Side-chain substitutions in a minibinder designed against HmoA

The target was the heme-degrading monooxygenase HmoA from Actinomycetota, or possibly one domain of it.

Target sequence: MVLEVAEIKITPGQEQAFKEAYLTARELVKVSPGLRTMRMTQGVENPSRFVLLIEWDSVEAHEQGFRDTDRFPKWREAIGPFFAEPPFVEHVEDVD

Starting binder sequence: GSAELLRLLGREVPPEVIDEILRRARALSREPFDLAPEFADVTVRGRTYPLFLVKITPDVVQAYVGLRERYGYPHAVELDPEGRVLAYERRRR

Co-folded model of the target and the binder:
Amino acid sequence: MVLEVAEIKITPGQEQAFKEAYLTARELVKVSPGLRTMRMTQGVENPSRFVLLIEWDSVEAHEQGFRDTDRFPKWREAIGPFFAEPPFVEHVEDVD
Amino acid sequence: GSAELLRLLGREVPPEVIDEILRRARALSREPFDLAPEFADVTVRGRTYPLFLVKITPDVVQAYVGLRERYGYPHAVELDPEGRVLAYERRRR
């Protein structure tokens, strides 16, 4: 199991529009094989900063089950218009 | 221009991708300000380099260049309408 950590910086003033687009588009991701959990979070100190947290069976599950599918461009088209810069994505594992 | 970007990016980004960045930035410079950002993928010899471009002022395009093997866009550059580099950052994330 790995946790995808995606930092998403949104154009200031577009946070509400982004949240609405996310709530509509998230099904494109949630149906992915190998996805366990999905949470979108918003920065308290910086409300234009969001962190998307997704548990995957593996990095390969994330890549093959979502990023390499035709659902990824649809997801990017739905939420990408609000980005101030491209997301930063990494994967982490539990220490235990 | 091309020579300047090769000096800054050329260890990780092939010249074909640099040429594409300049072509897209020039095209975007002619568009109205406040457009949604542009995503593009440039494949060279089997490797894909994702691009993210946006006008940040009427006269400045910001371009981010990613490496598919690494999650992120480590190269960020600001370009004027003639393709001159106004700023560059090699991001550590």

The site centred on a largely nonpolar target loop, Phe83 to Pro87, with Glu85 at its middle. Beside it lay a target strand bearing Phe88, Val89 and His91, and a mostly helical stretch bearing Glu63, Arg67 and Arg76. The 93-residue binder met this surface with three strands and several loops.

All structures and binding effects described here were predicted by computation, and none was measured. Each trial altered the best design so far, called the parent. Residues belong to the binder unless assigned to the target.

1. The first trial put aspartate in place of helix residue Glu20 and threonine in place of loop residue Asp34. Neither original residue had steady contact with the target. Predicted binding was greatly reduced, and the starting design remained the parent. The variant could not be placed reliably on the target, a result the contacts did not explain.

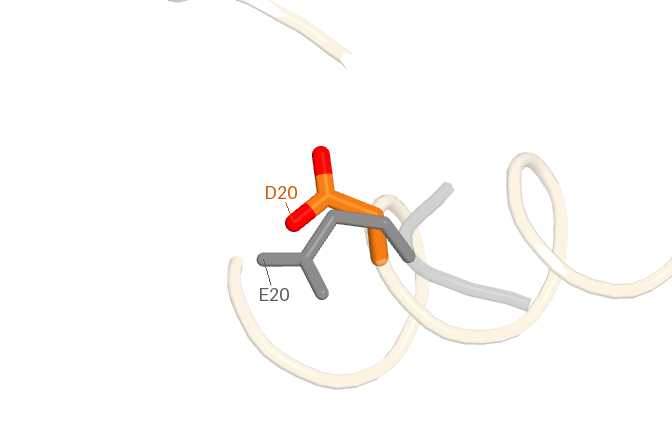
Aspartate in place of Glu20, overlaid on the parent's pose, with old side chains gray, new ones orange and target residues blue, although none is near enough to appear here. In every panel, a dashed line is a polar contact in that particular model; a bond that most other predictions lack is treated as absent in the text.

2. Lysine was introduced in place of Val54 and valine in place of Gln62, two strand residues that made no lasting target contact. The modelled interface improved, and this variant became the parent. Lys54 formed hydrogen bonds to the target's Thr11 and Phe83 backbone, while Phe39 gained contact with target Gly80. Val62 stayed clear of the target, so the long reach of lysine was the likelier cause, though it was not tested alone.

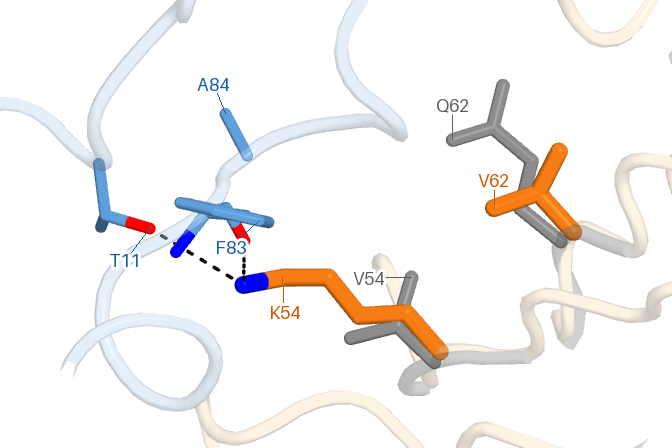
Lysine in place of Val54 and valine in place of Gln62, with target Thr11, Phe83 and Ala84.

3. Tryptophan went in place of Tyr64, tyrosine in place of Arg68 and serine in place of Gly72. Tyr64 had rested on target Glu85 and Pro86, Arg68 had paired with target Asp68, and Gly72 had grazed target Pro87. Predicted binding was improved, and all three substitutions were carried forward. Trp64 covered the same residues as before, Tyr68 lay against target Arg67 with hydrogen bonds involving the backbone, and Ser72 found no steady partner. Broader aromatic packing may have helped, but the contributions could not be separated.

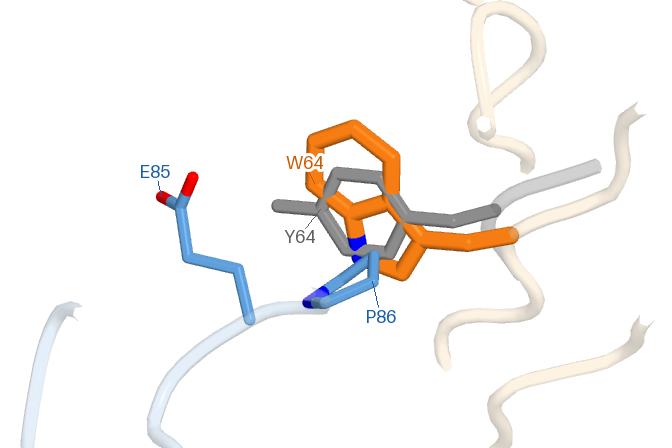
Tryptophan in place of Tyr64, with target Glu85 and Pro86.

4. This trial placed leucine in place of Phe39, isoleucine in place of Phe52 and alanine in place of Arg93. On the target, Phe39 had touched Arg76, Gly80 and Phe83, Phe52 had spanned Phe83 to Pro86, and Arg93 had met Phe88 and Glu90. The modelled interface deteriorated sharply, and the parent was kept. No dependable binding arrangement emerged, perhaps because smaller, branched side chains could not replace two flat rings around target Phe83.

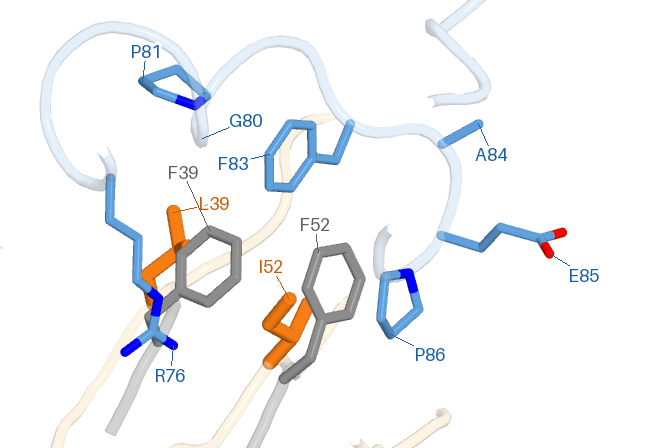
Isoleucine in place of Phe52 and leucine in place of Phe39, with target Arg76, Gly80 and Phe83 to Pro86.

5. Histidine in place of Phe39 and methionine in place of Phe52 altered the same two rings. With them came phenylalanine in place of Tyr71, which had hydrogen-bonded to the target's Glu63 and touched its His62, Arg67, Val89 and His91. Predicted binding fell far below that of the parent, which was retained. Phe71 lay instead among the target's Phe72, Trp75, Phe83 and Val89, His39 contacted only target Gly80, and Met52 missed target Ala84. Tyr68 also lost its hydrogen bonds. The Tyr71 hydroxyl may have helped to position this binder loop.

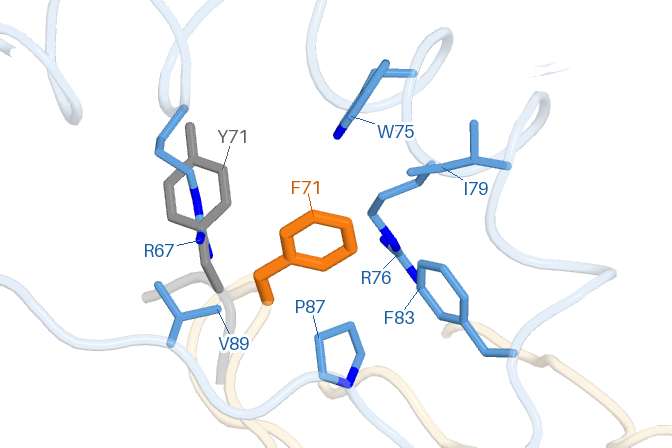
Phenylalanine in place of Tyr71, with the parent overlaid on the new pose, near target Trp75, Phe83 and Val89.

6. The substitutions were glutamine in place of Phe39, histidine in place of Lys54 and glutamate in place of Tyr71. The first two original residues had engaged target Phe83, and the third had bonded to target Glu63. A large reduction in predicted binding left the parent standing. Gln39 retained only target Arg76, His54 bonded to the backbone of target Ala84, and Glu71 merely brushed target Arg67, from which Tyr68 detached. Lost aromatic surface probably mattered, as might a negative charge near target Glu63.

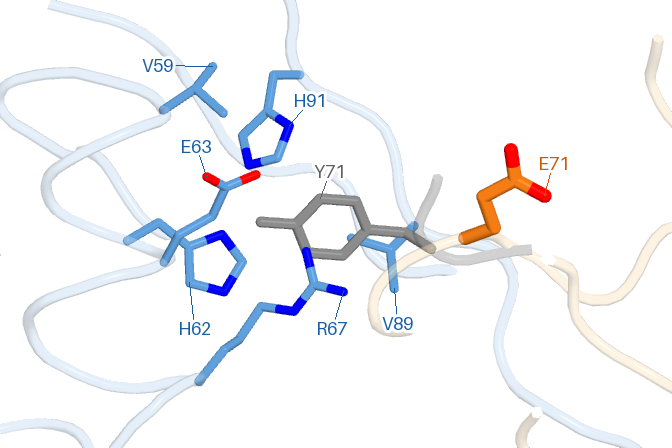
Glutamate in place of Tyr71, with target His62, Glu63, Arg67, Val89 and His91.

7. Glutamate was tried in place of Asp41, tyrosine in place of Phe52 and isoleucine in place of Tyr68. Their predecessors had, respectively, formed a salt bridge with target Arg76, covered the central target loop and held target Arg67. The modelled interface deteriorated markedly, and nothing was carried forward. Glu41 scarcely reached target Arg76, Ile68 had no stable contact, and Tyr52 gained a hydrogen bond to the target's Phe83 backbone but lost its Ala84. The new bond apparently could not offset the combined losses.

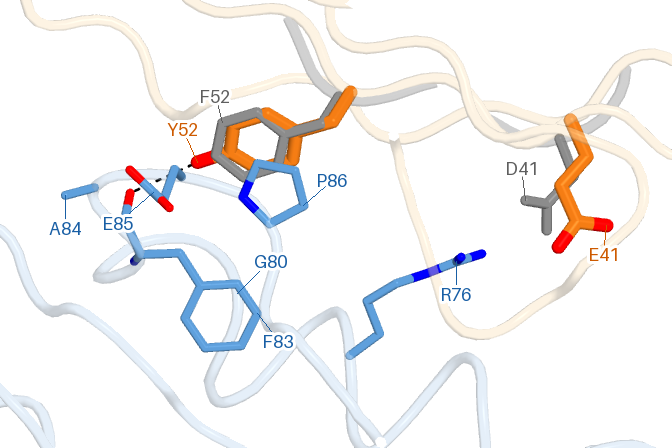
Tyrosine in place of Phe52 and glutamate in place of Asp41, with target Arg76 and Phe83 to Pro86.

8. Methionine in place of Gly1, serine in place of Thr57 and arginine in place of Val62 changed positions outside the interface. Predicted binding was essentially unchanged, so the parent stayed. The new residues did not engage the target either, which probably explained the tolerance.

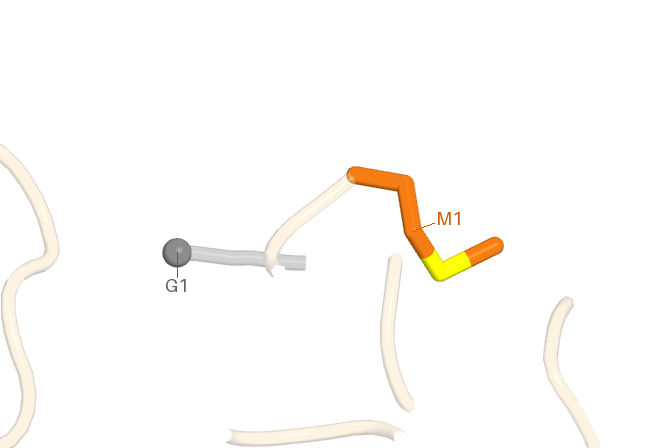
Methionine in place of Gly1, with the parent overlaid on the new pose and no target residue near enough to draw.

9. Serine went in place of Lys54, glutamate in place of Tyr68 and tyrosine in place of Arg93. On the target, Lys54 had bonded to Thr11 and Phe83, Tyr68 to Arg67, and Arg93 to Glu90. Predicted binding was much reduced, and the variant was discarded. Ser54 and Glu68 made no persistent contact, while Tyr93 kept the packing on target Phe88 without the salt bridge. Losing polar links at several points together was a plausible cause.

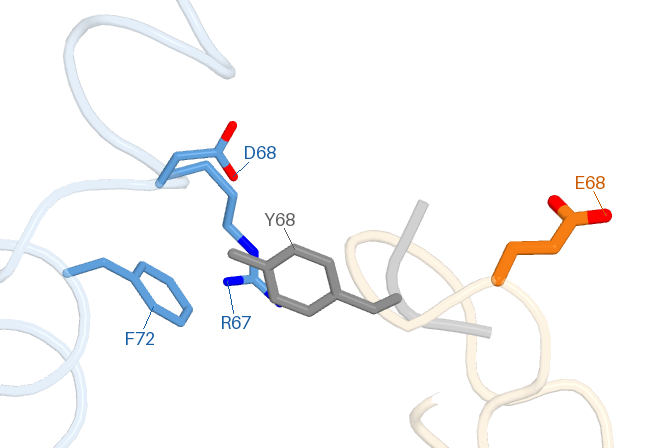
Glutamate in place of Tyr68, with target Arg67, Asp68 and Phe72.

10. This trial combined aspartate in place of Phe52, phenylalanine in place of Tyr71 and methionine in place of Arg91. Phe52 had covered the central target loop, Tyr71 had bonded to target Glu63, and Arg91 had paired with target Glu85, close to the like charge of target Lys9. The modelled interface deteriorated severely, leaving the parent in place. The binder's position became uncertain. Aspartate seemed ill suited to position 52, since burying a carboxylate is costly, especially beside an acid such as target Glu85, but the other substitutions may have contributed.

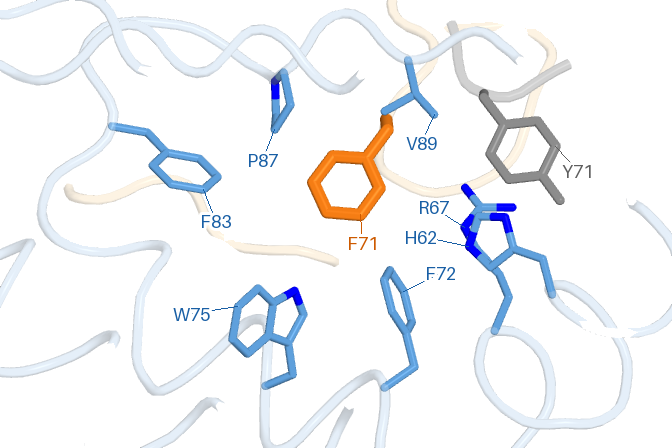
Phenylalanine in place of Tyr71, overlaid on the parent's pose, with target His62, Arg67, Phe83 and Val89.

11. Aspartate was put in place of Phe39, methionine in place of Lys54 and phenylalanine in place of Arg93. Phe39 and Lys54 had both contacted target Phe83, and Arg93 had reached target Phe88 and Glu90. Predicted binding dropped steeply, and the parent was retained. The binder shifted, and Asp39 formed a salt bridge with target Arg76 as Asp41 lost its own. Met54 only skimmed the central target loop, while Phe93 stayed on target Phe88. The acid at position 39 seemed to trade one ion pair for another while giving up the ring's packing.

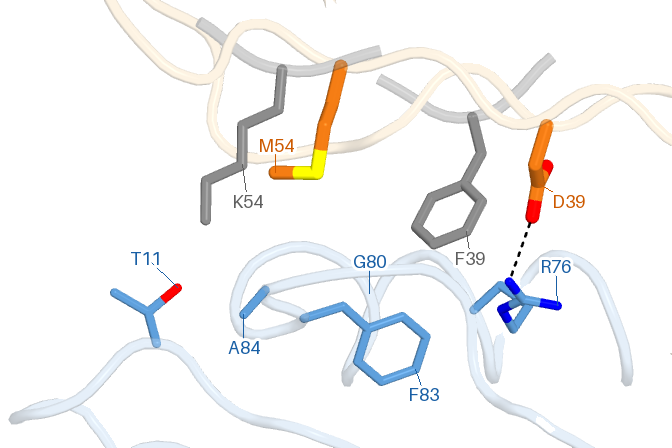
Aspartate in place of Phe39 and methionine in place of Lys54, with target Thr11, Arg76 and Phe83.

12. Tyrosine in place of Trp64 and arginine in place of Tyr68 restored two starting residues, alongside glutamate in place of the noncontacting Asp19. Trp64 had lain on target Glu85 and Pro86, and Tyr68 on target Arg67. Predicted binding was reduced, and the parent stood. Tyr64 kept the same partners, while Arg68 paired with target Asp68 and kept a backbone hydrogen bond to target Arg67 without packing against it. This agreed with trial 3 in suggesting a benefit from Trp64, Tyr68 or both.

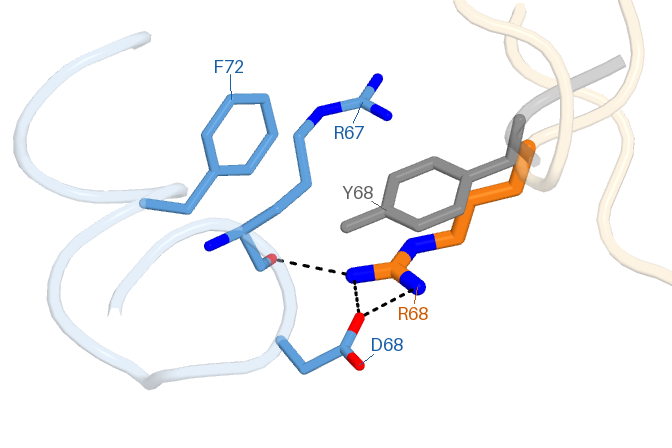
Arginine in place of Tyr68, with target Arg67, Asp68 and Phe72.

13. Glycine was introduced in place of Arg11, glutamate in place of Asp41 and lysine in place of Tyr68. Arg11 had no regular partner, whereas Asp41 had held target Arg76 and Tyr68 target Arg67. Predicted binding was about the same, and the parent was kept. None of the new residues made steady contact, but Tyr71 gained a hydrogen bond between its backbone and that of target Val89, and Ser72 settled against target Phe88. These gains may have compensated, suggesting that the contacts at positions 41 and 68 were replaceable.

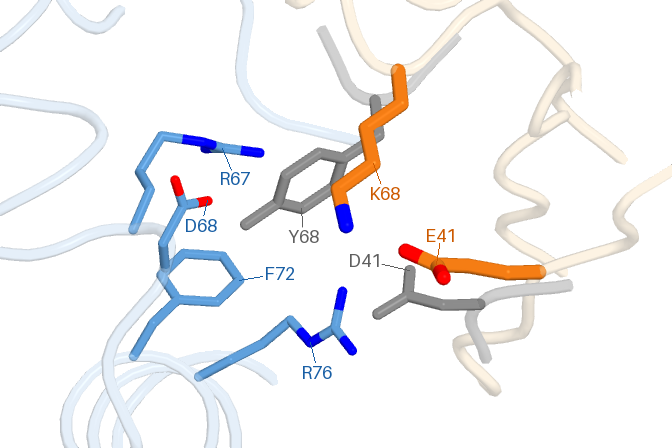
Lysine in place of Tyr68 and glutamate in place of Asp41, with target Arg67, Asp68 and Arg76.

14. The trial used leucine in place of Trp64, threonine in place of Tyr71 and glutamate in place of Tyr73. Trp64 and Tyr73 had both touched target Pro86, and Tyr71 had reached from target Glu63 to Val89 and His91. The modelled interface deteriorated greatly, and the substitutions were dropped. No trustworthy placement was found. Aromatic rings stack well against proline, so their removal probably contributed, along with the loss of Tyr71.

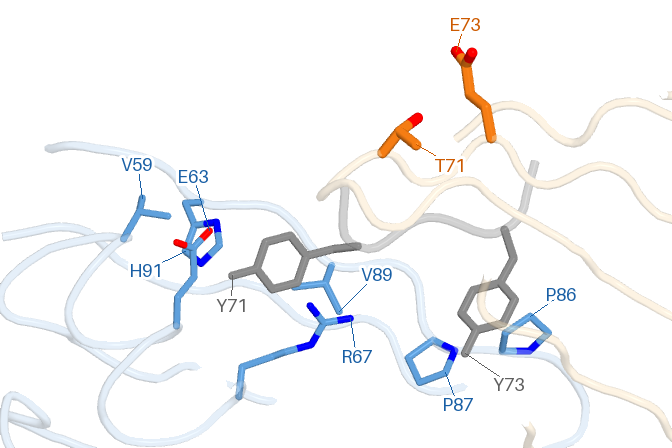
Threonine in place of Tyr71 and glutamate in place of Tyr73, overlaid on the parent's pose, with target Glu63, Pro86 and Val89.

15. Glutamate in place of Asp41 was combined with alanine in place of Pro50 and threonine in place of Val60. Of these strand residues, only Asp41 had a steady partner, target Arg76. Predicted binding was improved, and the variant became the parent. Glu41 preserved the salt bridge, Lys54 gained packing on target Ala84, and Ala50 and Thr60 remained outside the interface. Removing proline may have made its strand more regular, but the contacts left the cause open, and Glu41 had not held this bridge in trials 7 and 13.

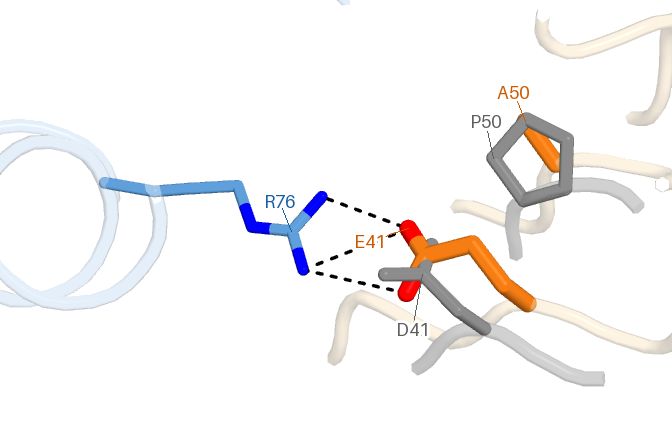
Glutamate in place of Asp41 and alanine in place of Pro50, with target Arg76.

16. Aspartate went in place of Phe52, which had covered target Phe83 to Pro86, and glutamate in place of Tyr68, which had held target Arg67. Predicted binding was sharply reduced, and the parent remained. As in trial 10, a design with Asp52 could not be positioned with confidence, again suggesting that the central target loop was poorly matched by a small, charged partner.

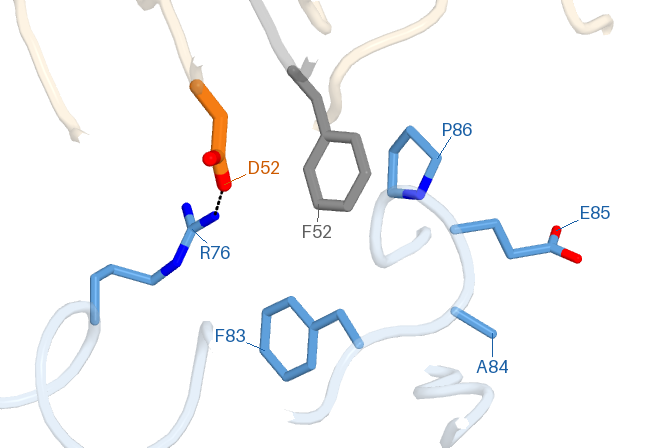
Aspartate in place of Phe52, with target Arg76 and Phe83 to Pro86.

The best design came from trial 15 and carried Glu41, Ala50, Lys54, Thr60, Val62, Trp64, Tyr68 and Ser72. Its interface was modelled with confidence, and its predicted binding was greatly improved over the start.

Final binder sequence: GSAELLRLLGREVPPEVIDEILRRARALSREPFDLAPEFAEVTVRGRTYALFLKKITPDTVVAWVGLYERYSYPHAVELDPEGRVLAYERRRR

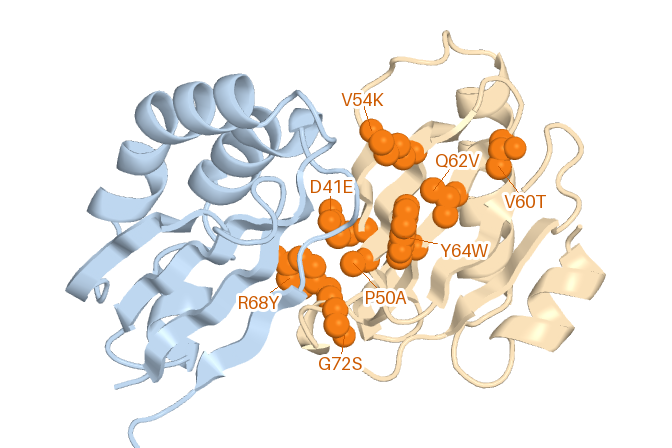
The final complex, with the target pale blue, the binder pale orange and side chains that differ from the start as orange spheres.

The predictions favored an aromatic binding face: Phe39 against target Arg76, Gly80 and Phe83, Phe52 along the central target loop, and Trp64 and Tyr73 on target Pro86. They also favored tyrosine at position 71, where it could both pack against target Val89 and His91 and hydrogen-bond to target Glu63. Around this core, the preferred design had lysine at 54 beside target Ala84, an acid at 41 facing target Arg76, arginine at 91 facing target Glu85 and tyrosine at 68 on target Arg67, although the contacts at 41 and 68 appeared negotiable.

The changes to avoid, on these predictions, were smaller or acidic residues in the aromatic core, particularly aspartate at 52. Every variant that replaced Phe39, Phe52, Lys54 or Tyr71 had greatly reduced predicted binding. Because substitutions always came in groups, the evidence supported preserving this set more firmly than it established the worth of any one member.